The target is a RES domain-containing protein from Chloroflexota: MAIHAGSDARVRATGRSHSRWSSAGGPQPHRCTWRGSLRVDRGSRRLREALDRLERTTLETVVYRHTAPTYPPLSGDGARRKGGRWDPPDSFPVAYTALDVATVDRELDRTARRAGMTSAMMGPRRLATIRVRLSRVLDLTNADVRAALDVTEADLTGEDPAVPQAIGETAHHLGYEAILAPSATGTGQALAIFLDNRAADSVLEVAEVQEGYVPGTGSP

The starting binder is a 92-residue minibinder: MSSRYAPLSPADRRRIFAFADEVLAGIDGLTAEQIIEKFKELGDLLDEAGQDDLFDQAEAVVDIIEYDPPVPDSIAVERFKHFASNFREALR

Folding the sequences together gives this model.
């Protein structure tokens, strides 16, 4: 049953799941858990080889993350289930962060607008400030890195997540701890952290949590 | 913001609006999980009627509700009411 539904005319140019509700999974118990592997297999040999040739980047910085009031700042469970720009659904935990508060606020606004809502309707939020020191970062803000992977900034920030998800899945498999990338909001930078790839000597430390944060105040 | 939605047949309008009315009539007794189910049924009606932008919006709302941990029931109720107001305005 679920197999024929995936091939319908409901397939769109957008990178979103094809109008199917992911929770309706279908009767097969094992099935499509390796479906992403099929897609990755055709493109990822070239991608994997390109990523293997890259020098990994050390990153020491501070990042910011919005969550719902009860959500742990270093949890990736929502992303593991639902997927995101860099991870397919039902894959691996990702903490989605930004390098400044204005960027994380714009990313919340984007999420709200896609749902026909305002940022105010999402709140109040928990705003976490997180110290990071990671030694295996894929830096997609570097134009030379993008050229080596034969991808454009538009490929990384557009509506279709196919290219970013392929990069994310391959980078995760190769042991990268995070992807540093341009924000899909058009300005600023985002850091997607692969929580289960954290090296023993890496730093992921919640430095501060602001409860009741109202987006757009800009108060870090 | 797009001001254009796909044409809607009278039969599809009737079905979509009647479904939303039925949900709204009993909505204050629904859990977040039940609201998600109603969103998905409504989304299927919107998709069948060719309302791709509204379906995408409904999907985005469900993603927000299902994020772990789920929102409280009262918030899920507010999300459905808001979505219904949006699509009624869009399809009036």
């Amino acid at each position: 049953m679920a197999i024929h539904a995936g091939s319908d005319a409901r397939v769109r140019a957008t990178g979103r799941s094809h109008s199917r509700w992911s929770s309706a999974g279908g009767p097969q118990p094992h099935r499509c858990t390796w479906r992403g592997s099929l897609r990755v297999d055709r493109g990822s040999r070239r991608l994997r080889e390109a990523l293997d040739r890259l020098e990994r980047t050390t990153l020491e910085t501070v990042v910011y993350r919005h969550t719902a009031p009860t959500y742990p700042p270093l949890s990736g469970d929502g992303a593991r289930r639902k997927g995101g720009r860099w991870d397919p659904p039902d894959s691996f935990p990702v903490a989605y962060t930004a390098l400044d508060v204005a960027t994380v606020d714009r990313e919340l606004d984007r999420t709200a607008r896609r749902a026909g809502m305002t940022s105010a309707m999402m709140g109040p939020r928990r705003l976490a400030t997180i110290r990071v020191r990671l030694s295996r970062v894929l830096d997609l803000t570097n134009a030379d890195v993008r050229a080596a992977l034969d991808v454009t900034e538009a490929d990384l920030t557009g509506e279709d997540p196919a290219v970013p998800q392929a990069i994310g899945e391959t980078a995760h498999h190769l042991g990268y701890e995070a992807i540093l990338a341009p924000s899909a909001t058009g300005t600023g930078q985002a850091l997607a952290i692969f929580l289960d790839n954290r090296a023993a000597d890496s730093v992921l430390e919640v430095a501060e949590v602001q409860e009741g944060y109202v987006p757009g105040t800009g108060s870090p | 913001m797009s001001s254009r939605y796909a044409p809607l047949s009278p039969a599809d309008r009737r079905r979509i609006f009647a479904f939303a009315d039925e949900v709204l009539a009993g909505i204050d007794g629904l859990t977040a999980e039940q609201i998600i189910e109603k969103f998905k049924e409504l989304g299927d009606l919107l998709d069948e009627a060719g309302q791709d932008d509204l379906f995408d919006q409904a999907e985005a709302v469900v993603d927000i509700i299902e994020y772990d941990p789920p929102v409280p029931d009262s918030i899920a109720v507010e999300r459905f009411k808001h979505f219904a107001s949006n699509f009624r305005e869009a399809l009036r």

The site on the target includes an exposed loop tryptophan, Trp21, a basic helical patch at Arg81 and Lys82, and a largely nonpolar stretch from Ala115 to Met122. The binder approaches with its second, third and fourth helices and the loop between the latter two. Every structure and outcome described here is computed, and none is measured.

The first design, Phe55Tyr/His82Tyr, is predicted to destabilize the complex greatly relative to the start. Phe55, in the third helix, packs against target Trp21, whereas Tyr55 finds no lasting contact, and binder Asp44 loses its hydrogen bond to that tryptophan as the pose shifts. In the fourth helix, Tyr82 lies against target Gly116, Met117 and Met121 but lacks the histidine's hydrogen bond to the Gly116 backbone. Either swap could be responsible, and the start remains the running best.

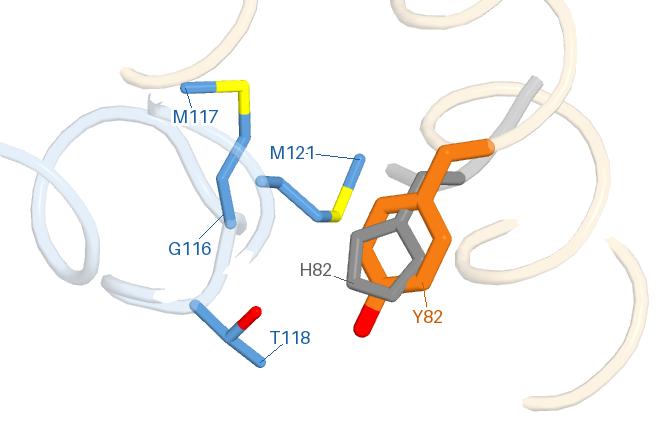
His82Tyr near target Gly116, Met117 and Met121, with the old side chain gray, the new one orange and target residues blue. Only one of the repeated predictions is pictured each time, with dashes for its possible hydrogen bonds; the text follows the consensus of the predictions, so the two can differ.

With Asp44Val/Glu66Asp, the modelled interaction gets much weaker, and no reliable binding arrangement emerges. Valine cannot reproduce the hydrogen bond from Asp44, in the second helix, to target Trp21. Aspartate keeps the charge of Glu66, in the third helix, but may be too short for its salt bridge to target Lys82. Both explanations are inferences, and neither swap is kept.

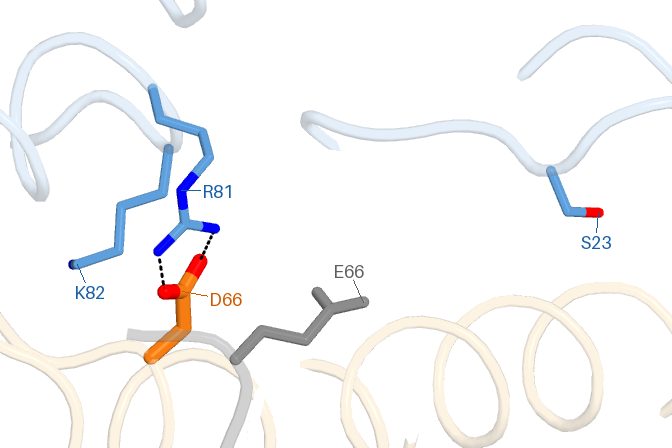
Glu66Asp with target Ser23, Arg81 and Lys82.

Val71Ala is predicted to be helpful and becomes the running best. Neither side chain at this loop position touches the target consistently, so the effect is probably indirect. In the shifted pose, binder Asp68 leaves the like-charged target Asp77 and pairs with target Arg125, while binder Glu66 trades a backbone hydrogen bond with target Arg81 for a salt bridge. A smaller residue may let the loop place its acids more favorably.

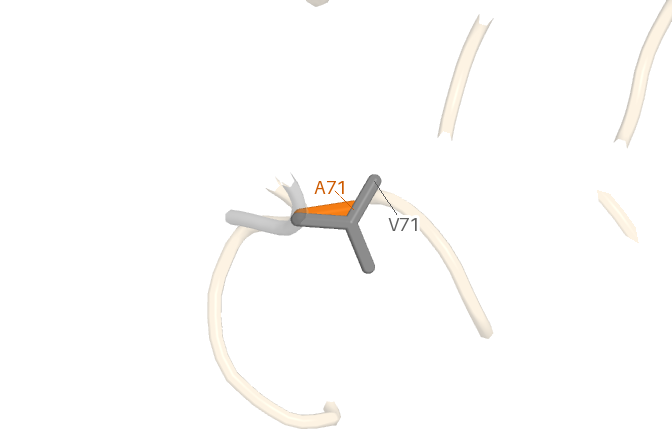
Val71Ala, with no target residue near enough to draw.

Asp68Glu/Ile75Leu is predicted to be harmless but brings no clear gain. The longer Glu68 keeps the salt bridge to target Arg125, rests against target Thr67, Ala68 and Tyr71, and hydrogen bonds to the Ala68 backbone. Leu75, in the fourth helix, reaches target Gly123, where isoleucine had no steady partner. Binder Tyr67 also gains contacts, but the bridge from Glu66 to target Arg81 and the packing of Pro69 on target Tyr71 disappear, perhaps offsetting the gains. The running best is unchanged.

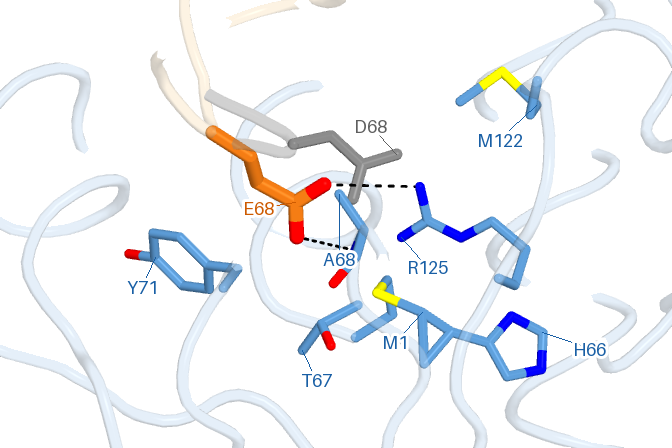
Asp68Glu among target Thr67, Ala68, Tyr71 and Arg125.

Arg79Trp is predicted to be very harmful and is set aside. Arg79, in the fourth helix, lies against target Met117 and hydrogen bonds to the backbone of target Met121. Tryptophan retains both interactions and adds packing against target Met121 and Met122, a natural match of an aromatic ring with methionines. These local contacts do not explain the result, although the pose moves and binder Glu66 loses its bridge to target Arg81.

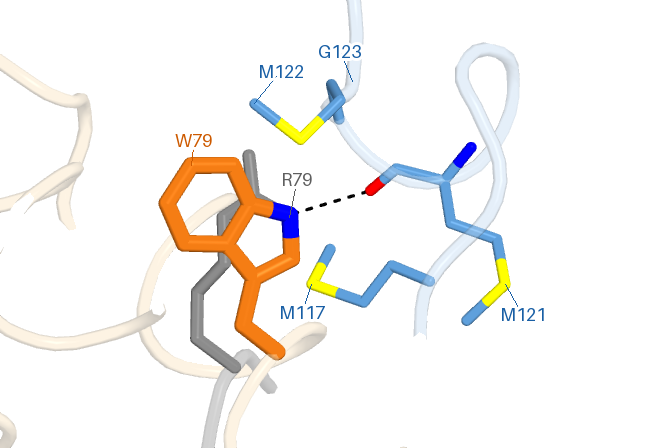
Arg79Trp beside target Met117, Met121, Met122 and Gly123.

The modelled interaction also weakens sharply with Lys40Tyr/Asp63Trp. Tyr40, in the second helix, still packs against target Trp21 but drops the backbone hydrogen bond seen with lysine. In the third helix, Asp63 sits against target Lys82, whereas Trp63 contacts target Thr111 instead. Replacing an acid with a bulky ring beside a basic patch is plausibly costly, but the two effects cannot be separated. Both swaps are discarded.

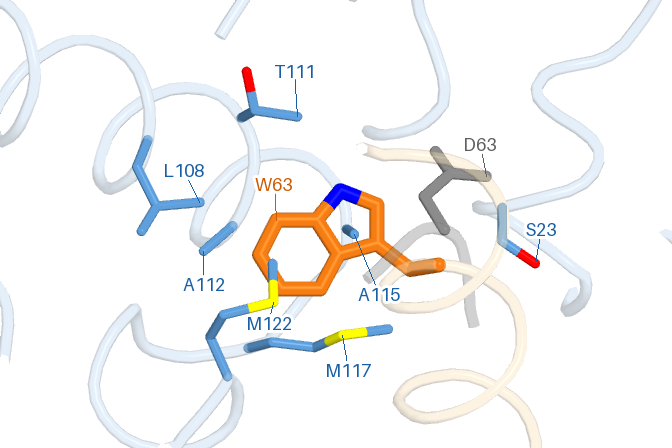
Asp63Trp near target Leu108, Thr111, Ala112 and Ala115.

Glu48Gly/Asn86Glu is predicted to destabilize the complex severely, leaving its arrangement uncertain. Glu48 has no regular target partner, but glycine could loosen the second helix. Asn86, in the fourth helix, hydrogen bonds to the backbone of target Gly116, and glutamate cannot act as a donor in the way an amide can. Either could matter, and the Val71Ala design remains the running best.

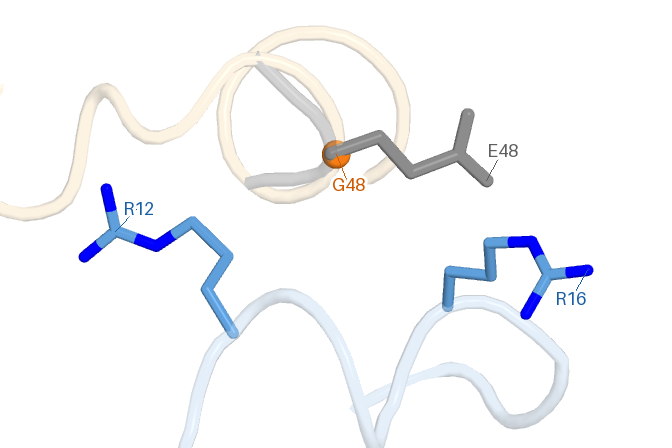
Glu48Gly laid onto the earlier design's pose, with target Arg12 and Arg16.

Asp68Glu alone is predicted to be strongly harmful and is not adopted. Glu68 preserves the bridge to target Arg125 and touches target Ala68, and binder Arg79 gains a hydrogen bond to the target Met122 backbone, so the contacts offer no clear reason. The same swap was neutral alongside Ile75Leu, which suggests that Leu75 helps accommodate the longer acid.

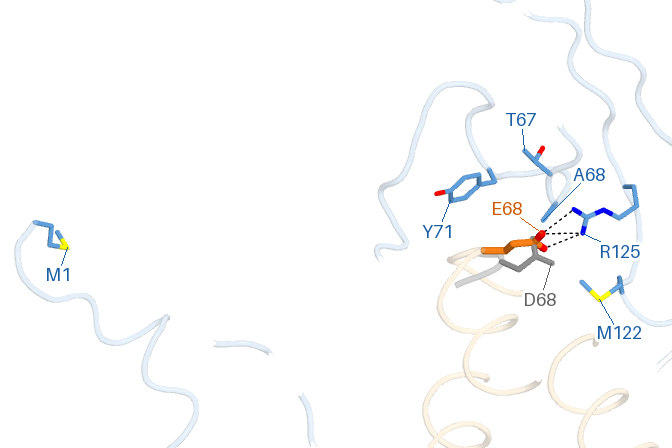
Asp68Glu with target Thr67, Ala68, Tyr71, Met122 and Arg125.

With Val61Thr/Arg79Tyr, the modelled interaction gets weaker. Val61, in the third helix, packs against target Ala115, which the more polar threonine only grazes. Tyr79 lies against target Met117 and Met122, and its backbone partner is now Met122 rather than Met121. Binder Asn86 loses its hydrogen bond to target Gly116, and Glu66 its bridge to target Arg81. The cost cannot be assigned to one swap, and neither is retained.

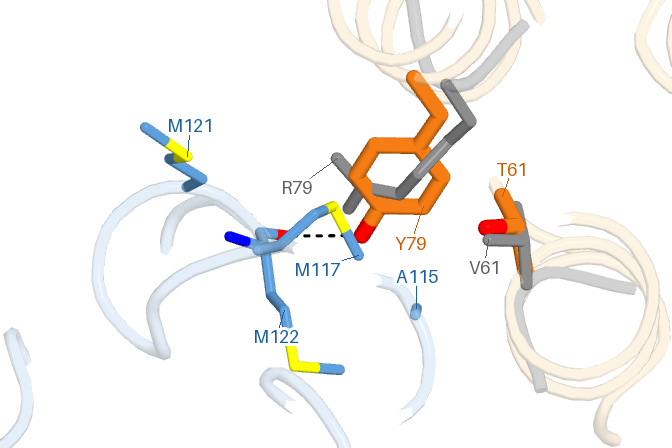
Val61Thr/Arg79Tyr with target Ala115, Met117, Met121 and Met122.

Ile75Leu/Arg79Trp is predicted to stabilize the complex and becomes the running best, with Ala71 retained. Trp79 again covers target Met117, Met121 and Met122 and hydrogen bonds to the Met121 backbone, while Leu75 brushes target Met121, Met122 and Gly123. Binder Glu66 exchanges its salt bridge with target Arg81 for a backbone hydrogen bond and packs against target Lys82. Because Arg79Trp alone was predicted to be very harmful, Leu75 makes the difference here. Sitting one helical turn away, leucine may give the ring room that the beta-branched isoleucine does not.

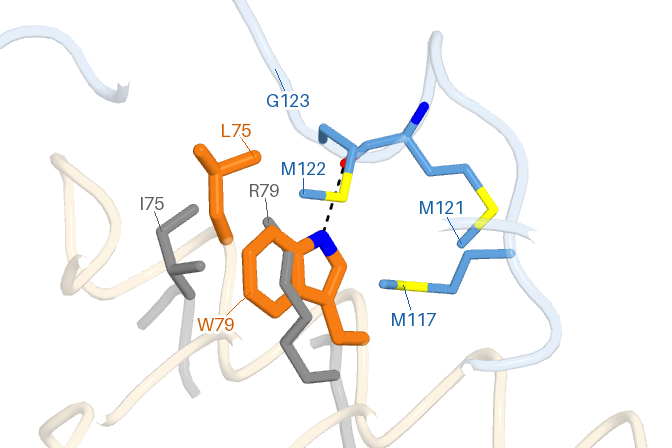
Ile75Leu/Arg79Trp against target Met117, Met121, Met122 and Gly123.

Phe39Trp leaves the modelled interaction essentially unchanged. Either ring at this second-helix position only skims target Trp21, so the extra bulk appears to buy little. Binder Gln57 gains contact with target Gly116, but the swap is not carried forward.

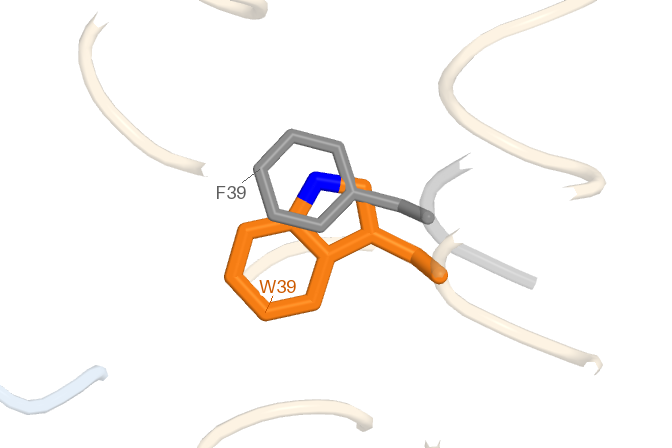
Phe39Trp, with no target residue within drawing range.

Phe39Glu/Val62Leu is predicted to be highly destabilizing. Glu39 loses the faint contact with target Trp21, and Leu62, in the third helix, gives up valine's packing on that tryptophan for a glancing touch on target Lys82. The binder adopts a different pose. The new charge may disturb the binder's own packing, or leucine may fit poorly beside the target's indole ring. The running best stands.

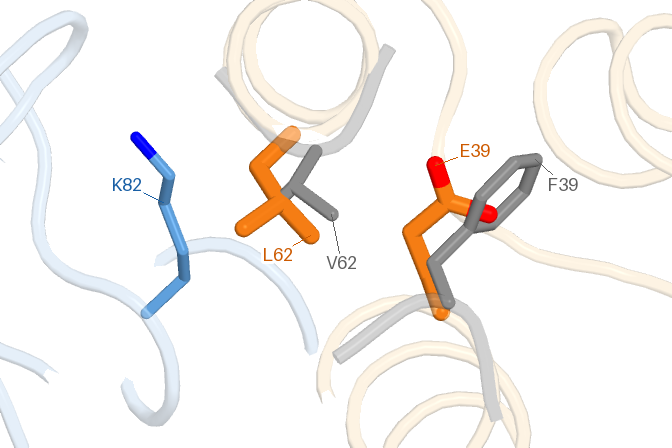
Phe39Glu/Val62Leu with target Lys82, the old binder laid onto the new pose.

Glu66Gly is predicted to be harmful and is dropped. Glu66 packs against target Lys82, forms a salt bridge with it and makes a backbone hydrogen bond with target Arg81, none of which survives with glycine. Binder Asp63 also loses its bridge to Lys82, and Asp68 loses hold of target Ala68. This single swap suggests that the glutamate positions its neighbors as well as supplying charge.

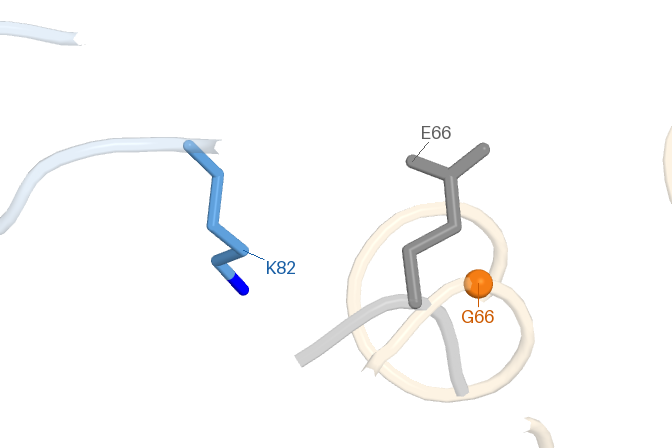
Glu66Gly beside target Lys82.

Gln57Tyr makes the modelled interaction far weaker. Gln57, in the third helix, touches target Ala115, and tyrosine extends this packing to target Arg114 and Gly116. However, the pose shifts, binder Glu66 and Tyr67 lose their packing on target Lys82, and binder Asp68 pairs with target Arg81 close to the like-charged target Asp77. The ring seems to gain local contact at the expense of the helix's other end, and Gln57 is kept.

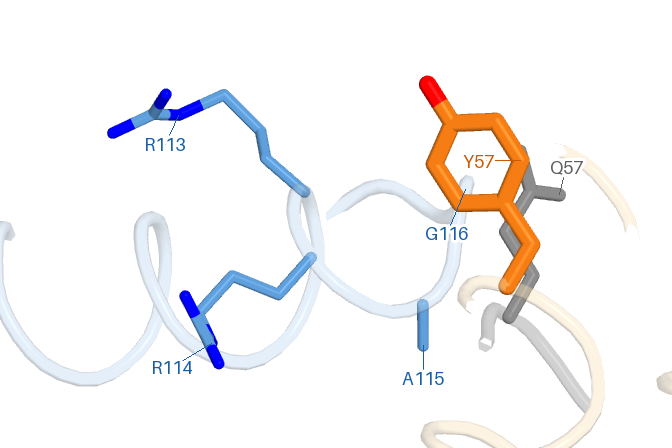
Gln57Tyr against target Arg113, Arg114, Ala115 and Gly116.

Ile35Val/Asp68Glu is predicted to be helpful and becomes the running best. Position 35, in the second helix, makes no steady target contact with either residue. Asp68 at this stage contacts target Met1, Ala68 and Tyr71. Glu68 leaves Met1, adds target Thr67, keeps the hydrogen bond to the Ala68 backbone and restores the salt bridge to target Arg125. The extra reach may pay off with Leu75 and Trp79 in place, although an indirect contribution from Val35 cannot be excluded.

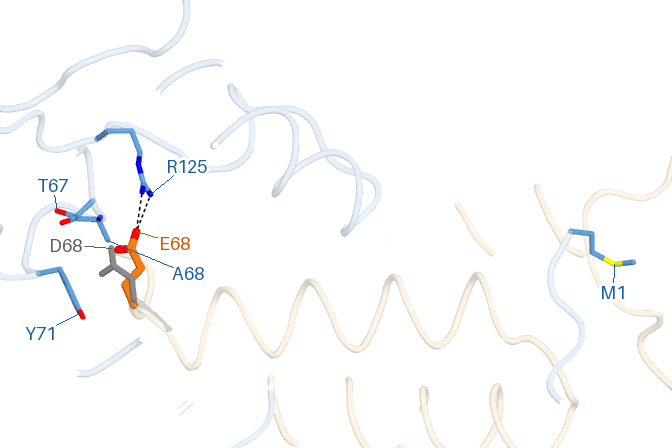
Asp68Glu with target Met1, Thr67, Ala68, Tyr71 and Arg125.

The best design overall carries Ile35Val/Asp68Glu/Val71Ala/Ile75Leu/Arg79Trp. Its modelled interaction is far stronger than that of the start, and its interface is predicted with confidence. Its sequence is: MSSRYAPLSPADRRRIFAFADEVLAGIDGLTAEQVIEKFKELGDLLDEAGQDDLFDQAEAVVDIIEYEPPAPDSLAVEWFKHFASNFREALR

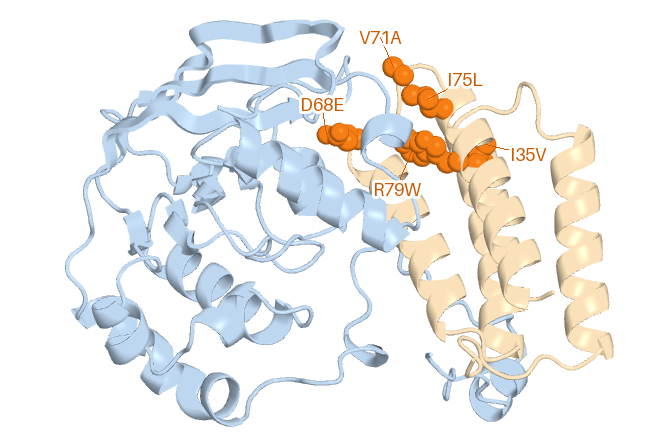
The whole final complex, with the target pale blue, the binder pale orange and the side chains that differ from the start as orange spheres.

The predictions favor a binder that surrounds target Trp21 with packing from Lys40, Phe55, Glu59 and Val62 and a hydrogen bond from Asp44, although swaps in this group were only tried in pairs. They favor acids opposite the target's basic residues: Asp47 toward Arg20 and Arg31, Asp63 and Glu66 toward Lys82, and Glu68 toward Arg125, with a small residue at binder position 71. On the nonpolar stretch, binder Ala60 and Val61 meet target Ala115, Ile64 and Trp79 cover target methionines, and His82 hydrogen bonds to the target Gly116 backbone. The predictions argue against removing the Glu66 side chain, placing tyrosine at position 57, or introducing Trp79 or Glu68 without Leu75. Added contact at one position is not enough when the rest of the interface shifts to accommodate it.